# A minibinder against fungal peptide-methionine (S)-S-oxide reductase

The starting design is a 67-residue minibinder that lays its first helix across a fungal peptide-methionine (S)-S-oxide reductase, with further contacts from the following loop and the second helix. All structures here are computed, and so is every verdict on whether a mutation strengthens, weakens or preserves binding; nothing is measured.

Target sequence: MASNIVSKIKTTESSQLAAFAAGCFWGVEHIFRKHFNVPDQIVDIKVGYANGKEDIHSPSYKAVCTGATNFAEAVLVSYEPSRVSYKELTEFFFRIHDPTTLNSQGPDVGTQYRSGIYYTTPEQQDVAQRVKDVFQREWYKDSKIVTNIEPLKSFYDAEEYHQLYLHVNKDGYTCPTHFLREKPL

Starting binder sequence: VANRFEAADDPAELHRLTHLLYGFMGYLRWAERNGGADDLFVYYSPEEIPEDFELIREFRAYRERLR

In silico complex, binder last:
Amino acid sequence: MASNIVSKIKTTESSQLAAFAAGCFWGVEHIFRKHFNVPDQIVDIKVGYANGKEDIHSPSYKAVCTGATNFAEAVLVSYEPSRVSYKELTEFFFRIHDPTTLNSQGPDVGTQYRSGIYYTTPEQQDVAQRVKDVFQREWYKDSKIVTNIEPLKSFYDAEEYHQLYLHVNKDGYTCPTHFLREKPL
Amino acid sequence: VANRFEAADDPAELHRLTHLLYGFMGYLRWAERNGGADDLFVYYSPEEIPEDFELIREFRAYRERLR
């Protein structure tokens, strides 16, 4: 099934696309860019809206904020598999947010803040599931990981003023749950 | 409702309003960098943008009441 990816994200001949939803995309973009080498490991990152209602195309930020569009706030990542693995990206994803809260991330409530991994290849699907199983067993013994693992069906870049939001707006909103967690043992 | 921050008893609604507020403030900064008034209507229509300016006024009034 073809996905509908409408993005200005930069790619190379060797790069692959991965999408992650972990709550407010301002914080998610920021922490990914802080941790990984851009553009060496990650060619580019865009914040946007993923996997919402099929009849809605290119939703506005205000529409997504209602929770009625079923679009998730997400990051689209163009990465070089030779420089950083999908496994590494997926492990980082589980370490930077609370994956156990249905349709919410910390104080942010709504389907737009749900936890999700939206894969673009069968290999990504397999890796994502294996990483989720490890985190469920070793990191979240008392709570169920609710992260949805599904194909990337659609992605629309968020408005340009949302890109690099916390770089441009240093006093902007930051989600309190967006920090890198250490393994509990 | 005259002040959405005053009317929002639920922490979740306050956070939704916060996202709208910070989103609009980020837009204004972006529009200023990109050459002024014509850029003001790139993502916000003239018909709806007064409501977004009211969000700023409402937040300021809300903060003042809390002092």

Along helix 1, binder A12 and H15 meet the target loop from P107 to V109. Binder H19 sits among target C24, D108, Y113 and Y173, and binder Y22 lies against target W26, G172 and Y173. Further on, binder Y27, W30, Y43 and Y44 gather around target Y161, while E48 and D52 of helix 2 form salt bridges with target K62.

Mutations are always in the binder. Each variant is made from, and compared with, the best design so far, called the parent.

## The start of helix 1 and the target loop around V109

D9->T is likely, relative to the starting design, to be beneficial for binding. Neither aspartate nor threonine at this loop position keeps a steady contact with the target, so the interface does not explain the predicted gain. The mutation is carried forward.

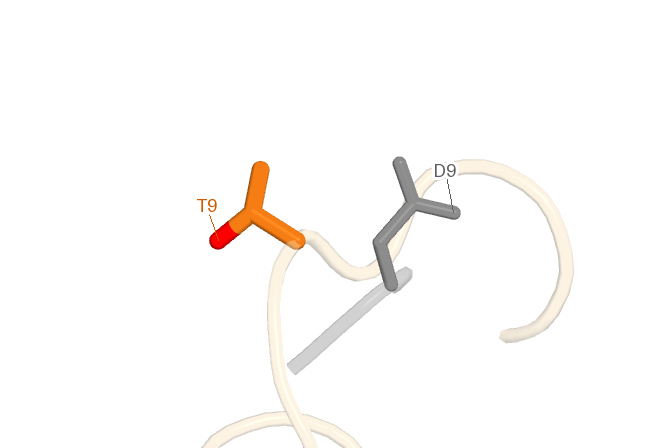
D9->T, with the old side chain in gray and the new one in orange; target residues, blue in the close-ups, are too distant to be drawn here. Throughout, dashed lines are the polar contacts of just the one model drawn; the text goes by what most predictions agree on, which may be fewer bonds.

The computed annotation for H15->S + A31->V is affinity-enhancing. Histidine 15 rests against target P107, whereas serine lies against target D108 and V109 and hydrogen-bonds to the V109 backbone. A short hydroxyl side chain plausibly suits a close approach to this loop. Position 31, later in helix 1, has no steady contact before or after.

Elsewhere, binder R16 now reaches target C65, binder H19 adds a hydrogen bond to target Y113, and binder R33 meets target V168, although binder R29 stops leaning on target N169. Serine offers the more visible explanation, but the mutations are not tested apart. Both pass into the parent.

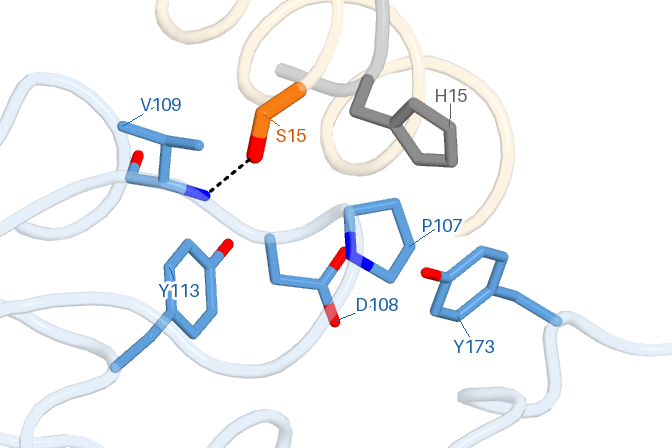
H15->S beside target P107, D108, V109, Y113 and Y173.

## The aromatic contacts around target W26 and Y161

What Y22->I + Y27->I produces in the prediction is much weaker binding. In the parent, binder Y22 lies against target W26, G172 and Y173, and binder Y27 against target Y161. The variant cannot be placed on the target with confidence, so its contacts are unknown. Branched isoleucines may be poor substitutes for flat rings on this aromatic surface. The parent stays.

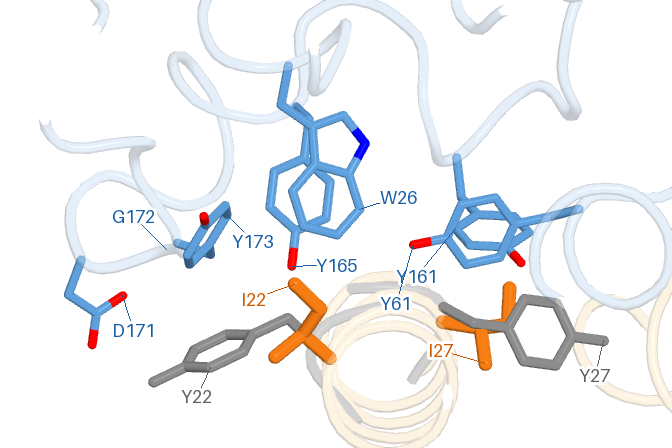
Y22->I + Y27->I, with nearby target residues including W26, Y161, Y165 and Y173.

As modelled, Y43->K is a large loss for binding. The tyrosine, in the loop between the binder's helices, fits against target E159 and Y161 and hydrogen-bonds to the backbone of target E160. Lysine holds no steady contact, and neighbouring binder Y44 also loses its packing against target Y161. A positive charge might seem attractive near glutamates, but here it apparently cannot replace the ring and its hydrogen bond. Y43 is retained.

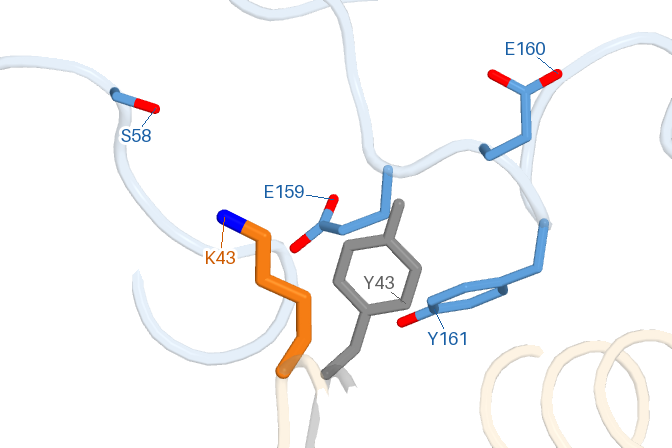
Y43->K near target S58, E159, E160 and Y161.

In terms of predicted binding, Y27->I + R29->Y is a long step backward from the parent. Isoleucine 27 still touches target Y161, as tyrosine does. Arginine 29 in the parent rests on target V168 and hydrogen-bonds to its backbone, while the new tyrosine only grazes target N169. Binder Y43 also loses its hydrogen bond to target E160. The missing bonds may account for the decline, but either mutation could be responsible, and neither is kept.

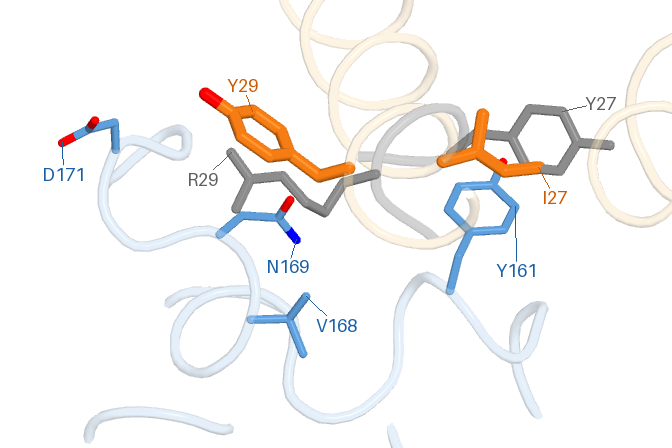
Y27->I + R29->Y with target Y161, V168, N169 and D171.

## The middle of helix 1 and its neighbours

G23->A + G26->A seems, by computation, to leave affinity about intact. Both binder glycines only skim the target. Alanine 23 settles against target W26 and Y61, and alanine 26 against target Y165. Meanwhile, backbone hydrogen bonds from binder H19 to target Y61 and from binder Y22 to target Y165 disappear, as does the contact of binder R33 with target V168. The added methyl groups may gain about as much as they displace. The parent keeps its glycines.

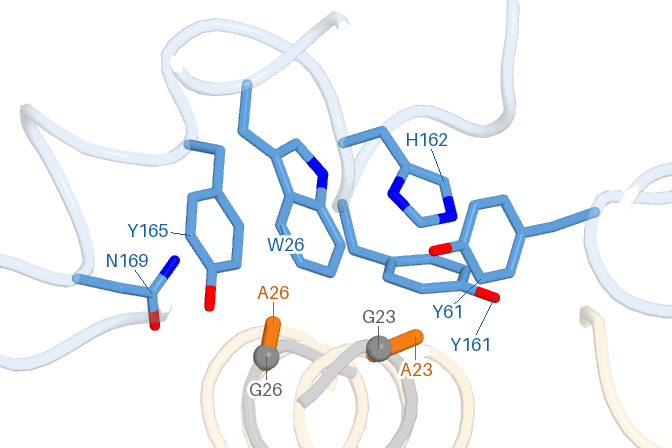
G23->A + G26->A among target W26, Y61, Y161, H162, Y165 and N169.

H19->N is predicted to be strongly detrimental to binding, relative to the parent. Asparagine preserves the hydrogen bonds to target D108 and Y113 and the backbone bond to target Y61. It gives up the histidine's close fit against target C24, D108, Y113 and Y173, and binder T18 also parts from Y173. The inference is that polar partners alone are not enough: the imidazole ring also fills space that a smaller amide leaves empty. H19 stays.

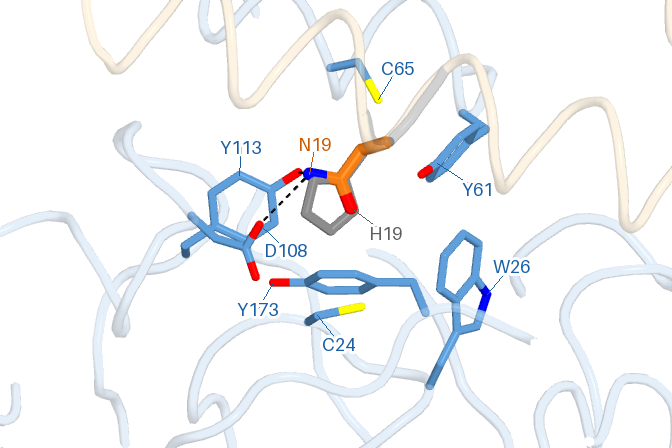
H19->N surrounded by target residues including C24, Y61, D108, Y113 and Y173.

The prediction marks G23->V as sharply affinity-reducing. Valine presses against target W26, Y61, Y161 and H162, which glycine merely brushes. Along the helix, binder S15 loses its packing with target V109, binder T18 loses target Y173, and the hydrogen bond between binder H19 and target Y61 no longer uses the binder's backbone. A branched side chain probably wedges the helix out of its seat, so more local contact can mean a poorer overall fit. The variant is dropped.

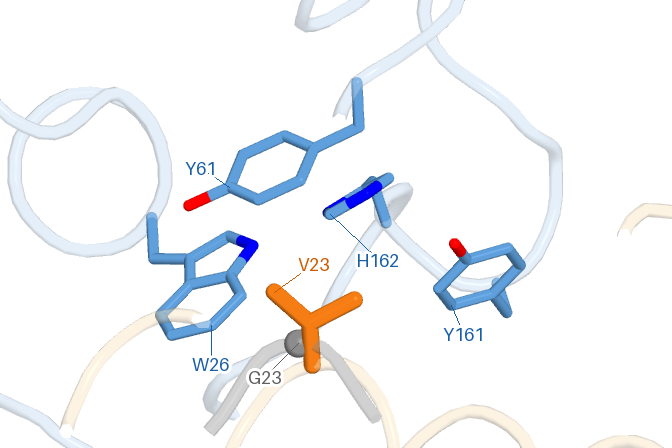
G23->V facing target W26, Y61, Y161 and H162.

The expected result of Y22->A + Y27->W is weaker binding. Alanine 22 keeps the contact with target W26 and the backbone hydrogen bond to target Y165, but cannot reach target G172 or Y173. Tryptophan 27 lies against target Y161, as the tyrosine does. Losing the ring at 22 is a plausible cause, though a cost from the bulkier ring at 27 cannot be excluded. Both tyrosines remain in the parent.

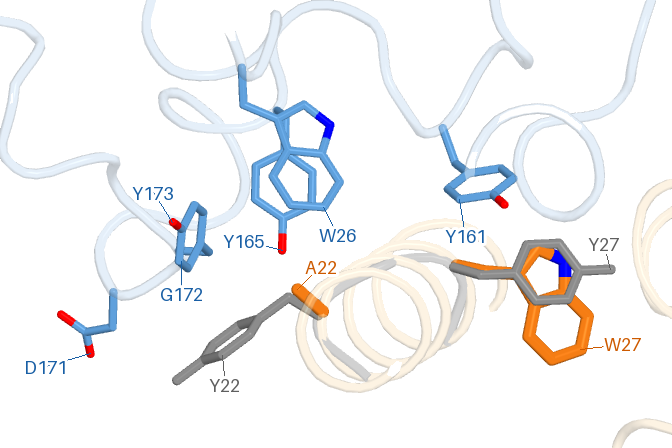
Y22->A + Y27->W with target W26, Y161, Y165, D171, G172 and Y173.

Going by the models, S15->M + G23->L is a major loss for binding. No reliable bound arrangement emerges, so any explanation must come from the parent. Methionine lacks the hydroxyl that suits binder S15 to the backbone of target V109, and leucine adds bulk where binder G23 approaches target W26 and Y61. Crowding at 23 would agree with the valine result, but methionine may contribute too. Neither is adopted.

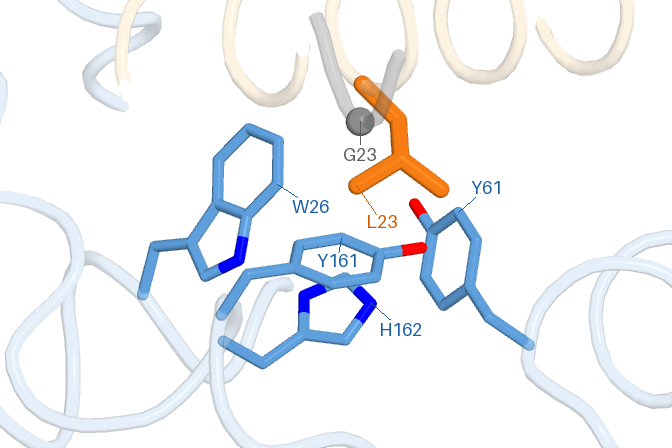
G23->L next to target W26, Y61, Y161 and H162.

For predicted binding, G23->A + P46->A is neither a gain nor a loss relative to the parent. Alanine 23 again makes fuller contact than glycine with target W26 and Y61, and again binder H19 loses its backbone hydrogen bond to Y61. Position 46, in helix 2, has no lasting target contact as either residue. There appears to be room for a methyl group at 23, with no evident reward. The parent is unchanged.

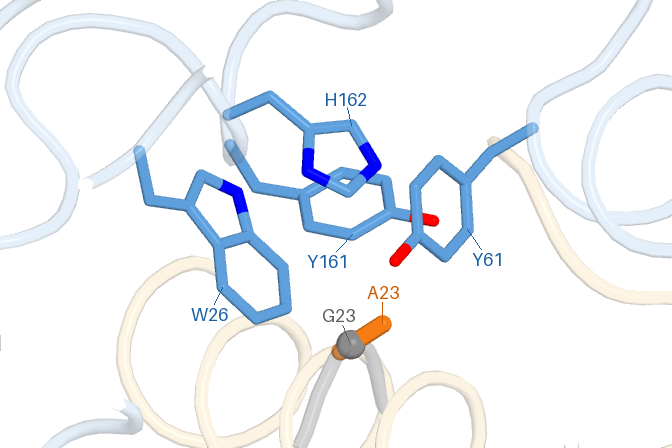
G23->A alongside target W26, Y61, Y161 and H162.

Y22->D + Y43->L seems to diminish computed affinity greatly. Aspartate 22 keeps the tyrosine's partners, adds contact with target Y165, and forms new hydrogen bonds to Y165 and the backbone of target Y173. Leucine 43 still touches target E159 and Y161 but lacks the hydrogen bond to target E160, and binder S15 loses its packing against target V109. Burying a carboxylate among aromatic rings may cost more in lost hydration than the new bonds repay, although the change at 43 could matter as well. The pair is set aside.

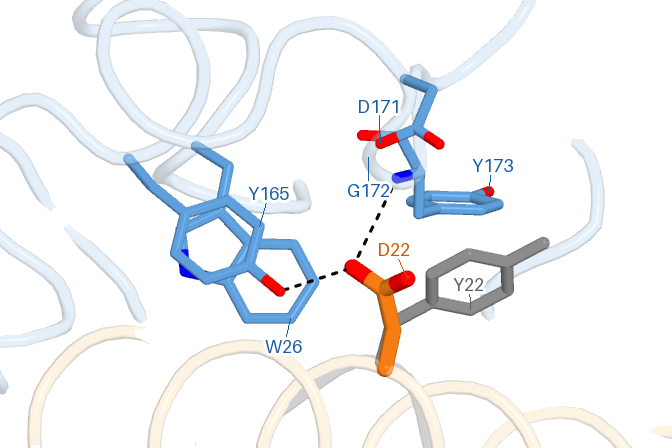
Y22->D among target W26, Y165, D171, G172 and Y173.

L20->V + G23->I is likely, on the prediction, to be very harmful to binding. In the parent, binder L20 rests against target K62 and C65, while binder G23 lies close to the target's aromatic rings. The variant yields no trustworthy placement. Valine may be too short at 20, and isoleucine probably crowds position 23, as valine and leucine appear to. The parent stands.

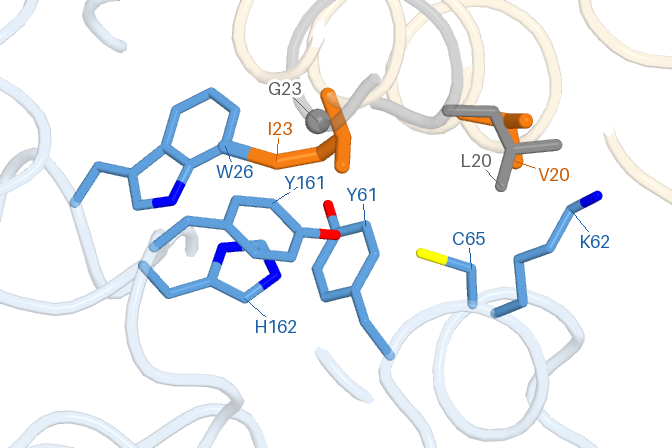
L20->V + G23->I with target W26, Y61, K62, C65, Y161 and H162.

## Helix 2, the connecting loop and the rim of the interface

P50->V + R60->Y is annotated by the calculation as affinity-neutral. Both positions belong to binder helix 2, and neither engages the target steadily before or after mutation. That is consistent with the lack of change, and the pair is not carried forward.

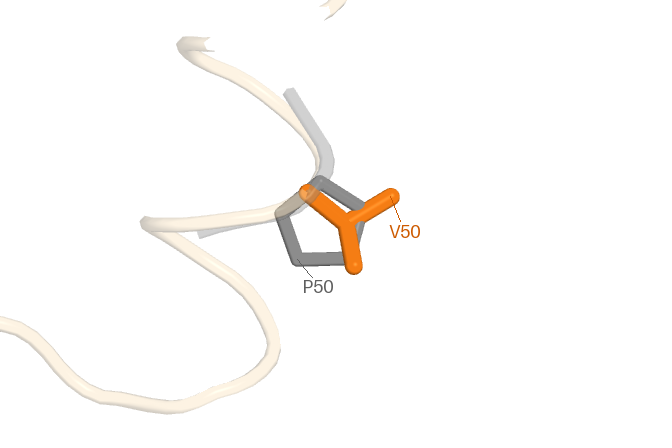
P50->V, with no target residue near enough to be drawn.

What A12->V + D52->A yields in the models is essentially unaltered binding. Valine 12 touches target V109 just as alanine does, while alanine 52 gives up the salt bridge with target K62. Binder Y43 gains a backbone hydrogen bond to K62, and binder Y44 loses both its packing and its hydrogen bond with target Y161. The salt bridge looks dispensable in this combination, perhaps because binder E48 also pairs with that lysine. The parent is retained.

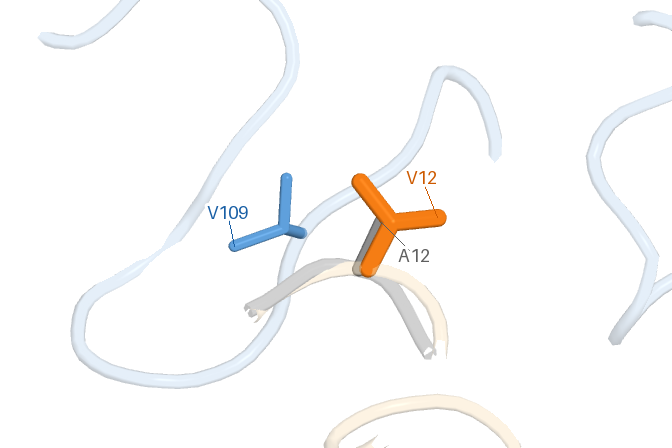
A12->V beside target V109.

Read from the predictions, Y27->R + Y43->K is a heavy loss for binding. Arginine 27 lies against target Y161, as tyrosine does. Lysine 43 touches only target E159, giving up the tyrosine's contact with target Y161 and its hydrogen bond to the backbone of target E160. Binder Y44 also loses its packing against Y161, and binder E48 its salt bridge with target K62. Since Y43->K alone fares badly, it may be enough to explain the decline, which leaves the effect of arginine unknown. Neither mutation is kept.

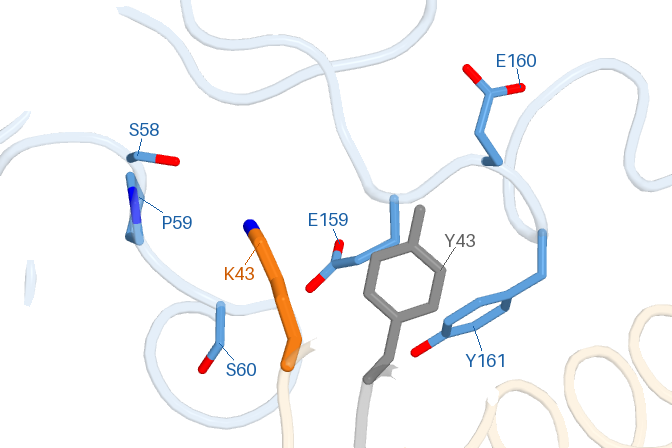
Y43->K near target S58, P59, S60, E159, E160 and Y161.

In terms of modelled binding, L21->V + D39->V is an improvement over the parent. Position 21 lies in helix 1 and position 39 in the connecting loop, and neither has a steady target contact in parent or variant. The contacts therefore do not explain the result; an effect on the binder's own shape is only a possibility. Both mutations enter the parent.

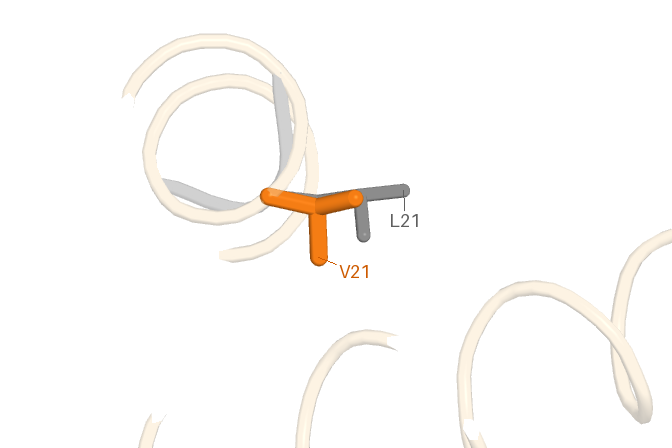
L21->V, with no target residue close enough to be shown.

Y44->Q seems to leave predicted affinity about intact. The loop tyrosine rests against target K62 and Y161 and hydrogen-bonds to Y161. Glutamine exchanges these contacts for a hydrogen bond to K62, which may offset the loss; alternatively, the ring's contacts may contribute little. The parent keeps Y44.

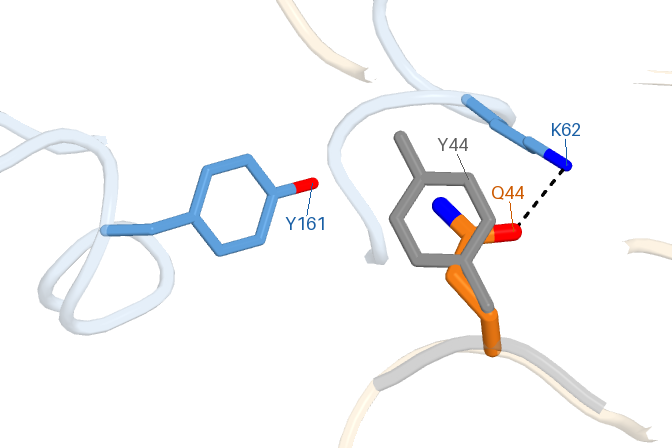
Y44->Q beside target K62 and Y161.

## The interface as a whole

The best design of the series carries D9->T + H15->S + L21->V + A31->V + D39->V. Its predicted binding is far better than that of the starting design, and its interface is modelled with confidence.

Final binder sequence: VANRFEAATDPAELSRLTHLVYGFMGYLRWVERNGGADVLFVYYSPEEIPEDFELIREFRAYRERLR

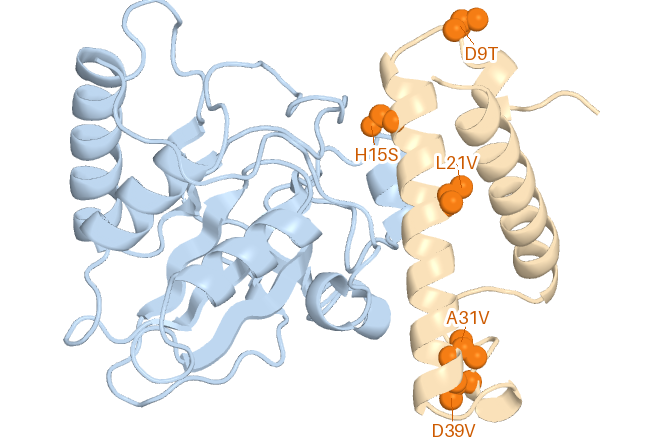
The final complex, with the target in pale blue, the binder in pale orange and the side chains that differ from the start as orange spheres.

The predictions favor a binder whose first helix sits close against the target's aromatic surface. At binder position 19 they favor histidine, which both fills its pocket and hydrogen-bonds to target D108 and Y113. They favor tyrosine at 43, packed against target Y161 and bonded to the backbone of target E160, and a very small residue at 23, glycine or at most alanine. Variants with paired mutations point, less firmly, to serine at 15 beside target V109 and tyrosine at 22 against target W26 and Y173. Binder L20, Y27 and R29 are prudent to keep, though none is changed alone, while positions 12, 44 and 52 appear more tolerant.

The changes to avoid, on these predictions, are valine or anything bulkier at 23, asparagine at 19, lysine at 43 and, probably, any loss of the ring at 22 or 43.